# A minibinder against a Hymenobacter T9SS sorting domain

The binder covers a stretch of β-strands and an adjoining loop on the T9SS type A sorting domain-containing protein from Hymenobacter elongatus. On this surface, valine and isoleucine side chains lie among lysines, arginines and smaller polar residues.

Target sequence: MTQPGSTVLATDASAKATQRVLTLYPNPARTVLSVSLTGVDKLATVKVTDVRGSVMSARYLGNGQVDVADLAPGIYVVSVTDAQRTYHQKFVKE

Starting minibinder, 83 residues: SNLSSSEREIMEMLDSLLLYFIAEGDDDPESTIELIIDIARDLGVNLRDMYRYFRRRGRVPERYYRVFERLIREYEREERERQ

The two are predicted to dock like this:
């Protein structure tokens, strides 16, 4: 009964701590936005929306980069999907 | 007079944004509501007004409101302690 690993708080804590952090830079952005999700090397789906949820035509360049040059100045949201989980973060376009 | 109309437009946009996240398969209501609150604060929207607006529209699942209430209370507590 001394196997702490089998009843492990770490298992529950690890499940709750598995939320990845979505980081966007630079913020504010001008032309290219870098998108990083902790622990993920290749992003499956990257979308950009305005603050009402309208999907923008900003193009994913691959390698964690999005072309935002043609977006009007304002607040936008990046949504990234990985393994059926979706992460969101805002950025400001100048 | 245009102030309440402008605030209503922003709250409607954020309601639509939240619904978009839900439709995409949101599995982290806390992070999602934190983002909505962060944008609302940037846009000068009163959080209690936004919460009541979302409730009145009735489009958002109940489990988001528990998160909403908790986060608003935390924000209000922080504001009182800063005063």
């Amino acid at each position: 009964m001394t196997q702490p690993g089998s009843t492990v708080l770490a298992t529950d804590a690890s499940a709750k701590a598995t939320q990845r952090v979505l980081t966007l830079y630079p913020n504010p952005a001008r032309t290219v936005l870098s998108v990083s999700l902790t622990g993920v090397d290749k992003l499956a789906t990257v979308k950009v929306t305005d603050v009402r949820g309208s999907v923008m035509s900003a193009r994913y360049l691959g390698n964690g980069q999005v072309d935002v040059a043609d977006l009007a100045p304002g607040i936008y949201v990046v949504s990234v999907t990985d393994a059926q989980r979706t992460y969101h973060q805002k950025f400001v376009k100048e | 007079s245009n102030l309440s109309s402008s605030e209503r437009e922003i709250m409607e946009m954020l309601d639509s944004l939240l619904l978009y996240f839900i439709a995409e398969g949101d599995d982290d209501p806390e992070s999602t509501i934190e983002l909505i609150i962060d944008i609302a604060r940037d846009l000068g929207v009163n959080l209690r007004d936004m919460y009541r607006y979302f409730r009145r529209r009735g489009r958002v699942p109940e489990r988001y409101y528990r998160v909403f209430e908790r986060l608003i209370r935390e924000y209000e507590r922080e504001e009182r302690e800063r005063q």

At the start, binder helix 1 rests M13 and L17 against target V51 and R52, Y20 against T49, G53 and V55, and F21 against V77 and H88. Binder E24 and D27 form salt bridges with target K47 and R85, respectively. Helix 2 covers target I75, V77 and H88 through K90.

Every structure and binding outcome here is computed, and none is measured. Each variant is made from, and compared with, the parent sequence, meaning the best design so far.

## The two helices across the target's strands and loop

Entry for L14→N with L17→V: relative to the parent sequence, predicted binding deteriorates sharply. In helix 1, L14 only grazes target V51, while L17 lies against V51 and R52. The variant cannot be placed reliably on the target. A shorter, β-branched valine may fill the leucine's space poorly, though the polar asparagine could also contribute.

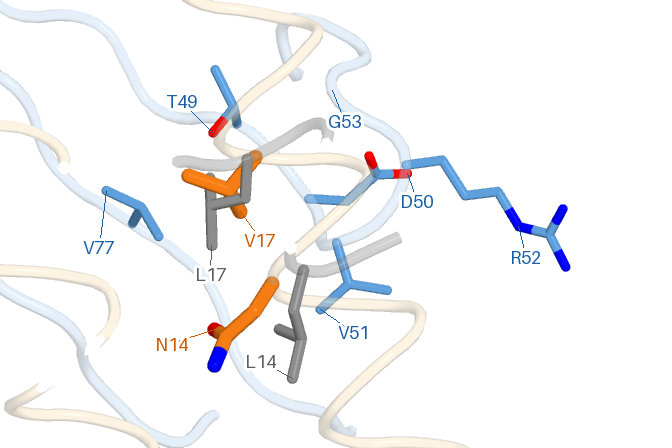
Binder L17→V and L14→N near target V51, R52 and V77, with old side chains gray, new ones orange and target residues blue. Each close-up shows one of several predicted models, with close polar atoms joined by dashes; a bond that most other predictions lack is treated as absent in the text.

Within the binder, the L17→M and I39→L changes greatly decrease predicted affinity. I39, in helix 2, starts with only glancing contact to target V51, V77 and K90. Both replacements stay hydrophobic, yet no dependable complex emerges, which suggests that side-chain shape matters at one or both sites.

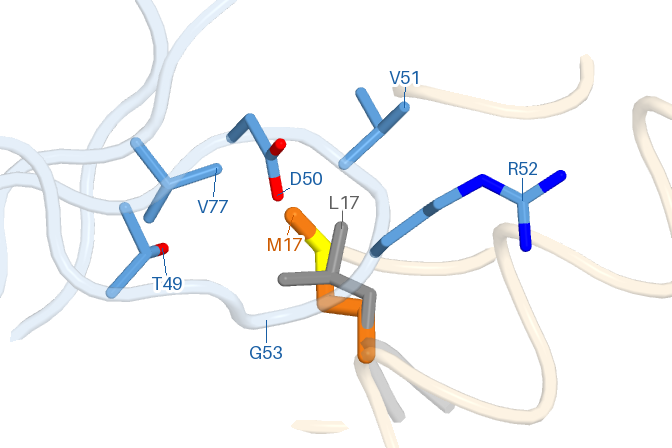
Binder L17→M beside target V51, R52, G53 and V77.

Y20→M with D38→Y is strongly unfavorable for predicted binding. The pair removes the ring lying over target T49, G53 and V55, along with the helix 2 carboxylate that pairs with target K90. The variant's position is uncertain, and either loss could be responsible.

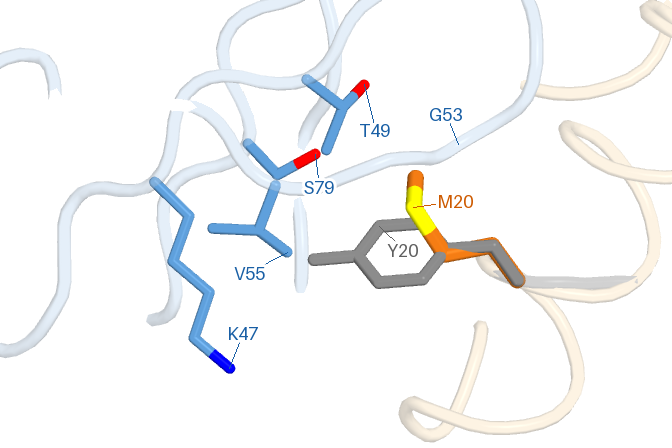
Binder Y20→M, overlaid on the parent's pose, near target T49, G53 and V55.

Bottom line on L35→I with L43→K: much poorer predicted binding. In helix 2, I35 keeps the leucine's contacts with target V77, H88, Q89 and K90, but K43 gives up the contact with target I75. Binder D27 also loses its salt bridge to R85. A charged lysine is plausibly a poor partner for the nonpolar I75.

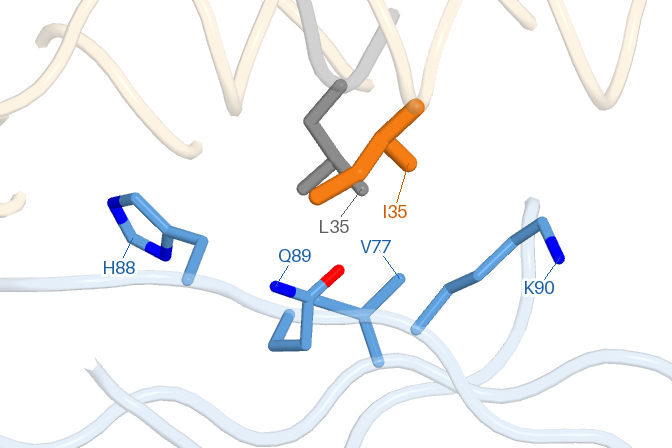
Binder L35→I against target V77, H88, Q89 and K90.

Once Y20→F and F21→M are made, the binder is expected to grip the target more tightly than the parent sequence does. F20 still covers target T49, G53 and V55, so these contacts do not seem to need the tyrosine hydroxyl. M21 keeps target H88 and leaves V77, which binder L17 now reaches. Binder E24 settles against target K47 and gains a backbone hydrogen bond with T86, while binder D27 loses its salt bridge. Flexible methionine may let helix 1 seat better, but neither change is tested alone. Both are carried forward.

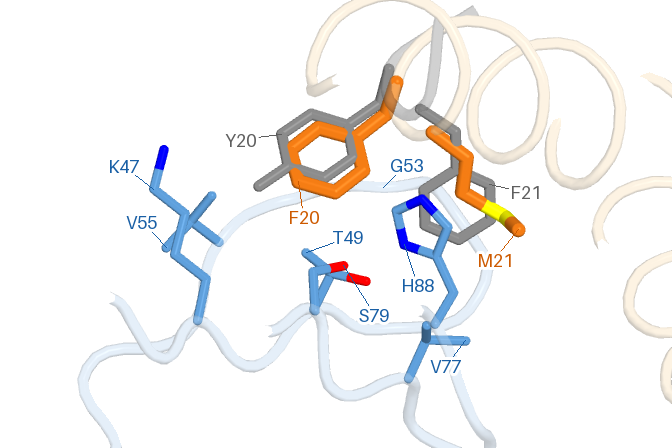
Binder Y20→F and F21→M near target T49, G53, V55, V77 and H88.

## The hydrophobic center and its flanks

Entry for L17→F with E24→D: modelled binding deteriorates greatly against the new parent sequence. There, binder L17 touches target V51, G53 and V77 and shares a backbone-to-backbone hydrogen bond with R52. F17 retains the packing without that bond. The shorter D24 keeps the salt bridge to target K47 but loses the close packing and the T86 bond. Binder F20 also leaves target T49 and V55, perhaps because the added ring displaces the helix.

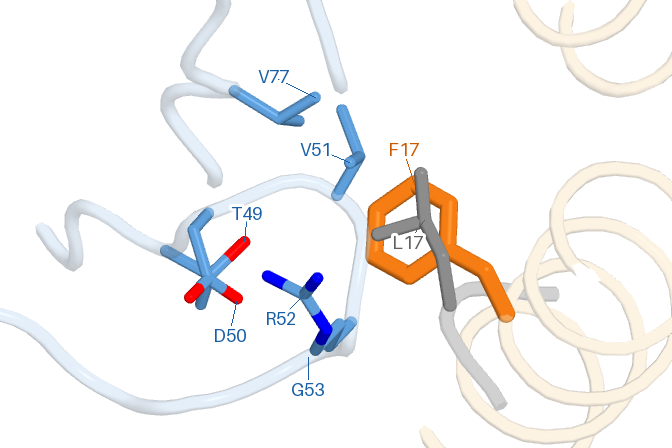
Binder L17→F among target V51, R52, G53 and V77.

The L17→I and D27→S changes sharply decrease the binder's computed affinity. The binder shifts, and I17 holds only target V51. Loop residue S27 hydrogen-bonds to target H88, where D27 merely brushed Q84 and R85, and binder M21 gains a backbone bond to H88. However, binder F20 loses G53 and V55, and binder I39 loses I75. The new polar contacts apparently do not make up for the lost packing.

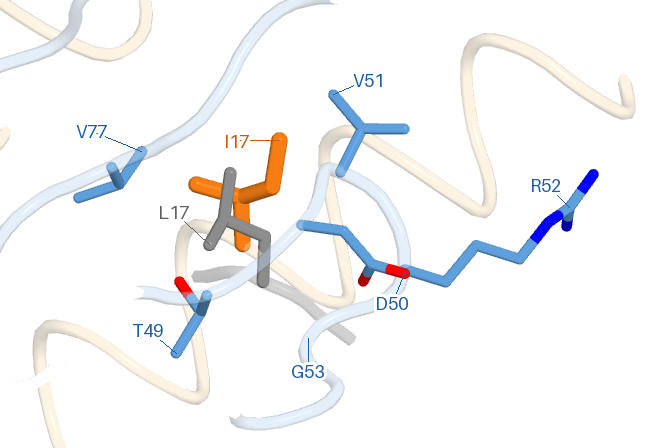
Binder L17→I near target V51, R52, G53 and V77.

M13→I with L17→M is predicted to be highly unfavorable for binding. Both original side chains lean on the target loop around V51, and the variant has no trustworthy docked arrangement. Methionine at 17 again accompanies a large loss, though β-branched isoleucine at 13 could also strain the helix.

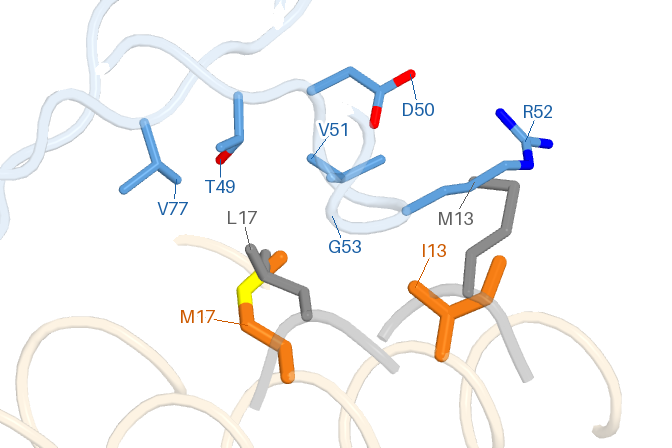
Binder L17→M and M13→I by target V51, R52 and G53.

Bottom line on L35→Y with D38→A: far poorer binding is expected. In the parent sequence, L35 lies along target H88, Q89 and K90, and D38 pairs with K90. The variant finds no well-defined placement. Tyrosine may be too bulky against this strand, and alanine cannot form the salt bridge.

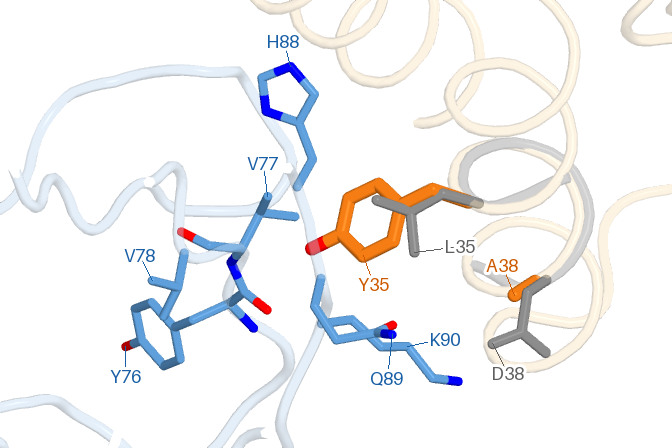
Binder L35→Y and D38→A, overlaid on the parent's pose, near target V77, H88, Q89 and K90.

Once L35→M and L43→I are made, the modelled grip is much looser than that of the parent sequence. M35 keeps the leucine's partners and adds target V77, but I43 loses target I75. Binder M21, G25 and D26 gain contacts with target H88, while the L17 bond to target R52 and the E24 bond to target T86 disappear. Neither lysine nor isoleucine at 43 holds I75, suggesting that leucine's shape matters as well as its nonpolar character.

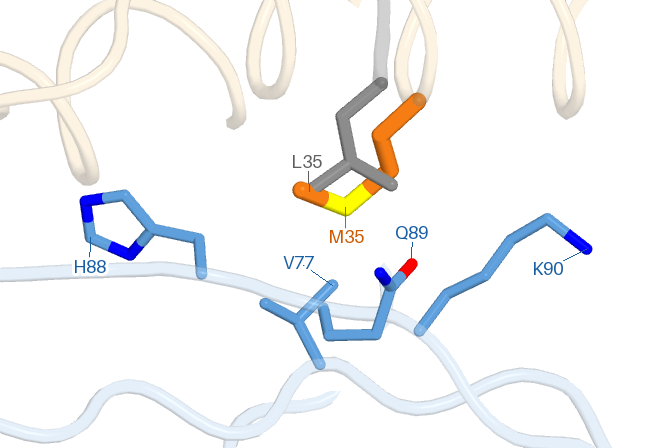
Binder L35→M against target V77, H88, Q89 and K90.

Entry for L17→I with I39→L: predicted binding falls far below that of the parent sequence. There, L17 sits between the target loop and V77, and I39 rests on target I75 and K90. Swapping these isomers preserves size and hydrophobicity but leaves the binding mode unresolved, so the position of the branch probably matters.

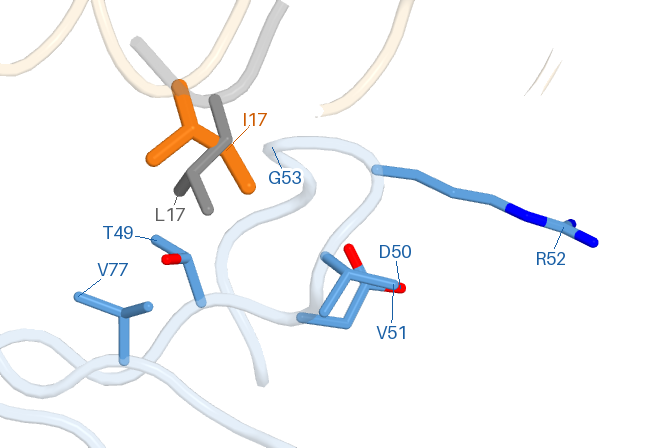
Binder L17→I beside target V51, R52, G53 and V77.

## The charged rim and neighboring side chains

Within the binder, the E24→R and D27→E changes leave predicted affinity about the same. R24 loses the salt bridge to target K47 but hydrogen-bonds to T86, and E27 only skims target T86 and H88. Binder F20 loses V55, while binder L17, M21 and D26 gain contacts with target R52, H88 and R85, respectively. This edge seems able to trade one interaction for another. The parent sequence stays.

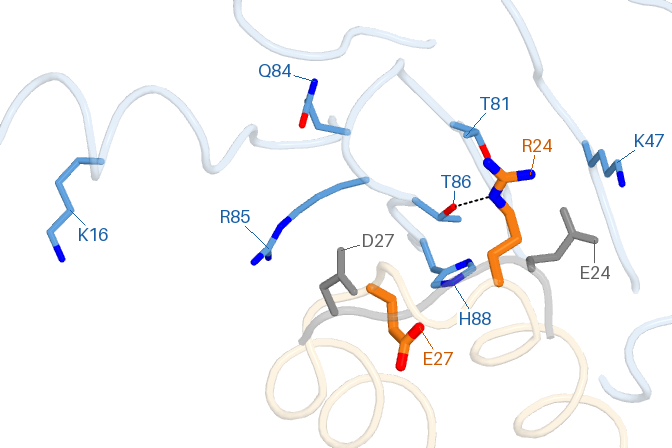
Binder E24→R and D27→E near target K47, R85, T86 and H88.

M13→D with I39→F is strongly unfavorable for computed binding. D13 leaves target V51 and forms a salt bridge with R52, and F39 adds target V51 and V77 to its partners. Contacts also appear at target H88 and R85. Yet binder L17 loses its backbone bond to R52, D38 its packing against K90, and L43 its contact with I75. The larger ring may wedge its neighbors away, although the aspartate could share the blame.

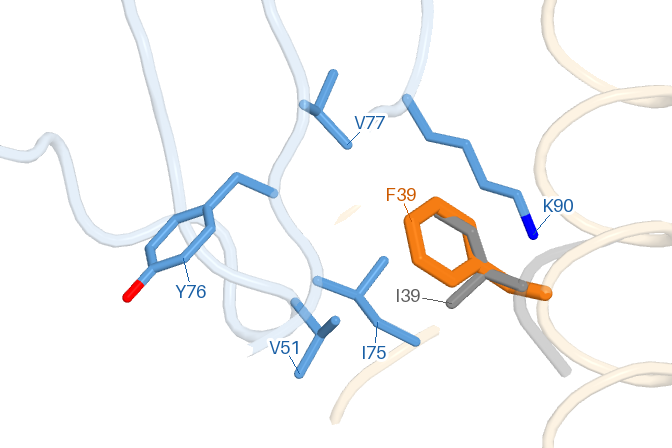
Binder I39→F among target V51, I75, V77 and K90.

Bottom line on M21→H with E24→N: much poorer modelled binding. The changes replace the methionine against target H88 with a polar ring and remove the charge facing target K47. No credible complex results. Since the R24 variant manages without the K47 salt bridge, that loss alone seems an insufficient explanation.

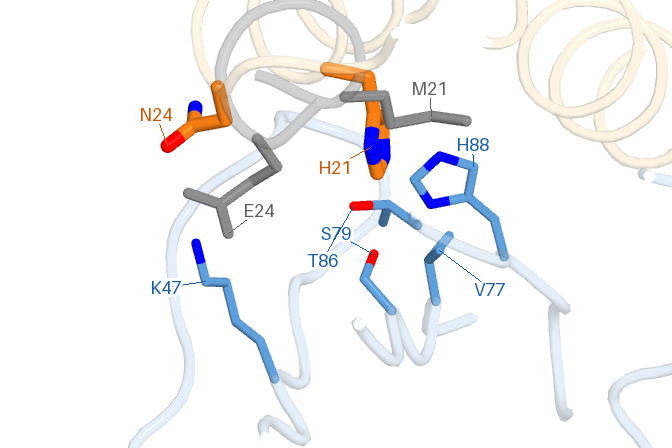
Binder M21→H and E24→N near target K47, V77, T86 and H88.

Once M13→A and D49→H are made, the binder is predicted to hold the target more tightly than the parent sequence does. A13 keeps contact with target R52 and releases V51, and binder D27 regains its salt bridge to target R85. Binder position 49, in helix 3, has no lasting target contact before or after. Alanine's preference for helices may help, but the contacts do not settle which change matters. Both are carried forward.

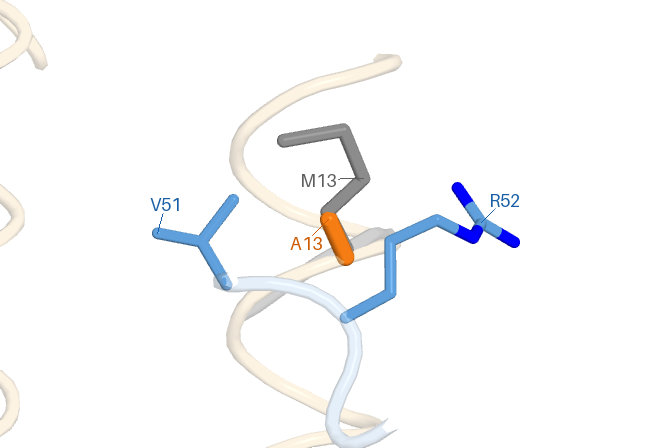
Binder M13→A beside target V51 and R52.

## The periphery and the V51 loop

Entry for S31→A with H49→N: relative to the updated parent sequence, predicted binding persists essentially unchanged. Neither binder position engages the target consistently in either form, which probably explains the tolerance. Neither change is kept.

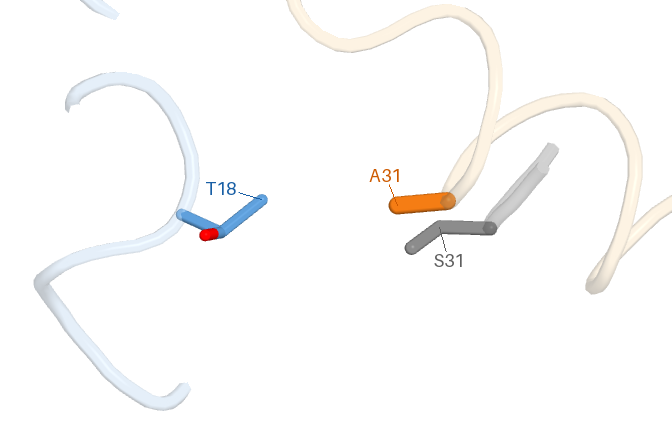
Binder S31→A with target T18.

The L17→F and D42→S changes greatly decrease the binder's expected affinity. F17 again keeps its packing but lacks the backbone bond to target R52, and binder F20 again leaves T49 and V55. S42 trades the salt bridge with target K90 for faint contact. Binder I39 gains V51, while E24 packs less against K47. The repeated pattern points to crowding by F17, without isolating it.

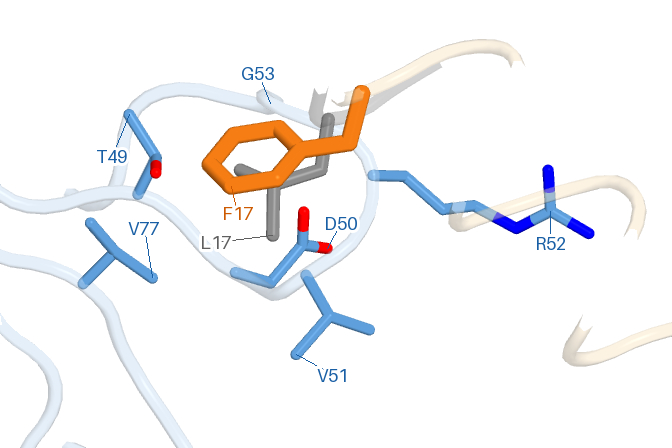
Binder L17→F near target T49, V51, R52, G53 and V77.

L17→D with D38→E is very unfavorable for predicted binding. The variant has no reliable bound structure. Aspartate would put a charge where leucine meets the nonpolar target V51 and V77, a likely cost. E38 keeps the charge that pairs with target K90 but alters its reach.

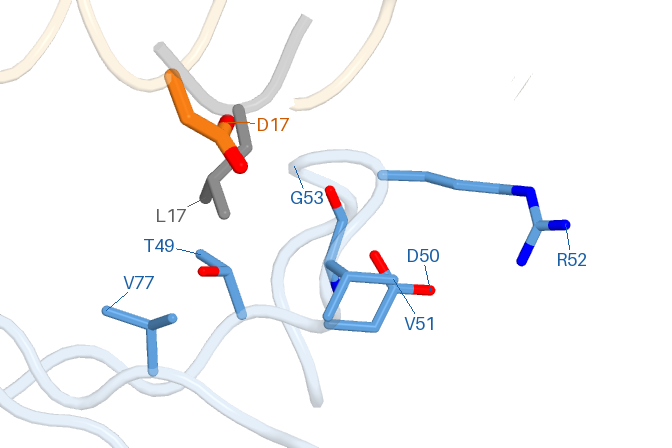
Binder L17→D beside target V51, R52, G53 and V77.

## The whole interface

The best design carries M13→A, Y20→F, F21→M and D49→H. It is predicted to bind far better than the start, and its interface is modelled with confidence.

Final sequence: SNLSSSEREIMEALDSLLLFMIAEGDDDPESTIELIIDIARDLGVNLRHMYRYFRRRGRVPERYYRVFERLIREYEREERERQ

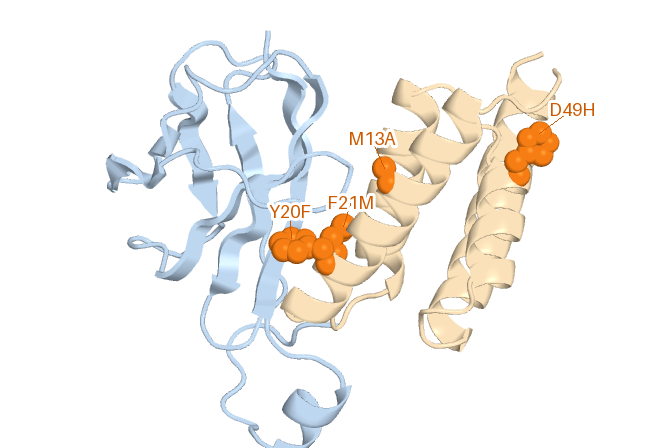
The final complex, with the target pale blue, the binder pale orange and side chains that differ from the start as orange spheres.

The predictions favor a closely fitted hydrophobic center, although paired changes make each single-position preference an inference. In helix 1, they favor leucine at 17 against target V51, G53 and V77, with its backbone bonded to R52. Beside it, they favor phenylalanine at 20 over target T49, G53 and V55, together with methionine at 21 on H88. A small alanine suffices at 13. In helix 2, they favor aliphatic L35, I39 and L43 across target H88 through K90 and I75, with acidic D38 and D42 around K90.

Binder positions 24 and 27 can accept some other polar residues, and 31 and 49 appear permissive. The predictions argue against replacing L17, even with another hydrophobic residue, against reshaping the helix 2 aliphatic side chains or removing the acids facing K90, and against adding rim hydrogen bonds at the expense of central packing.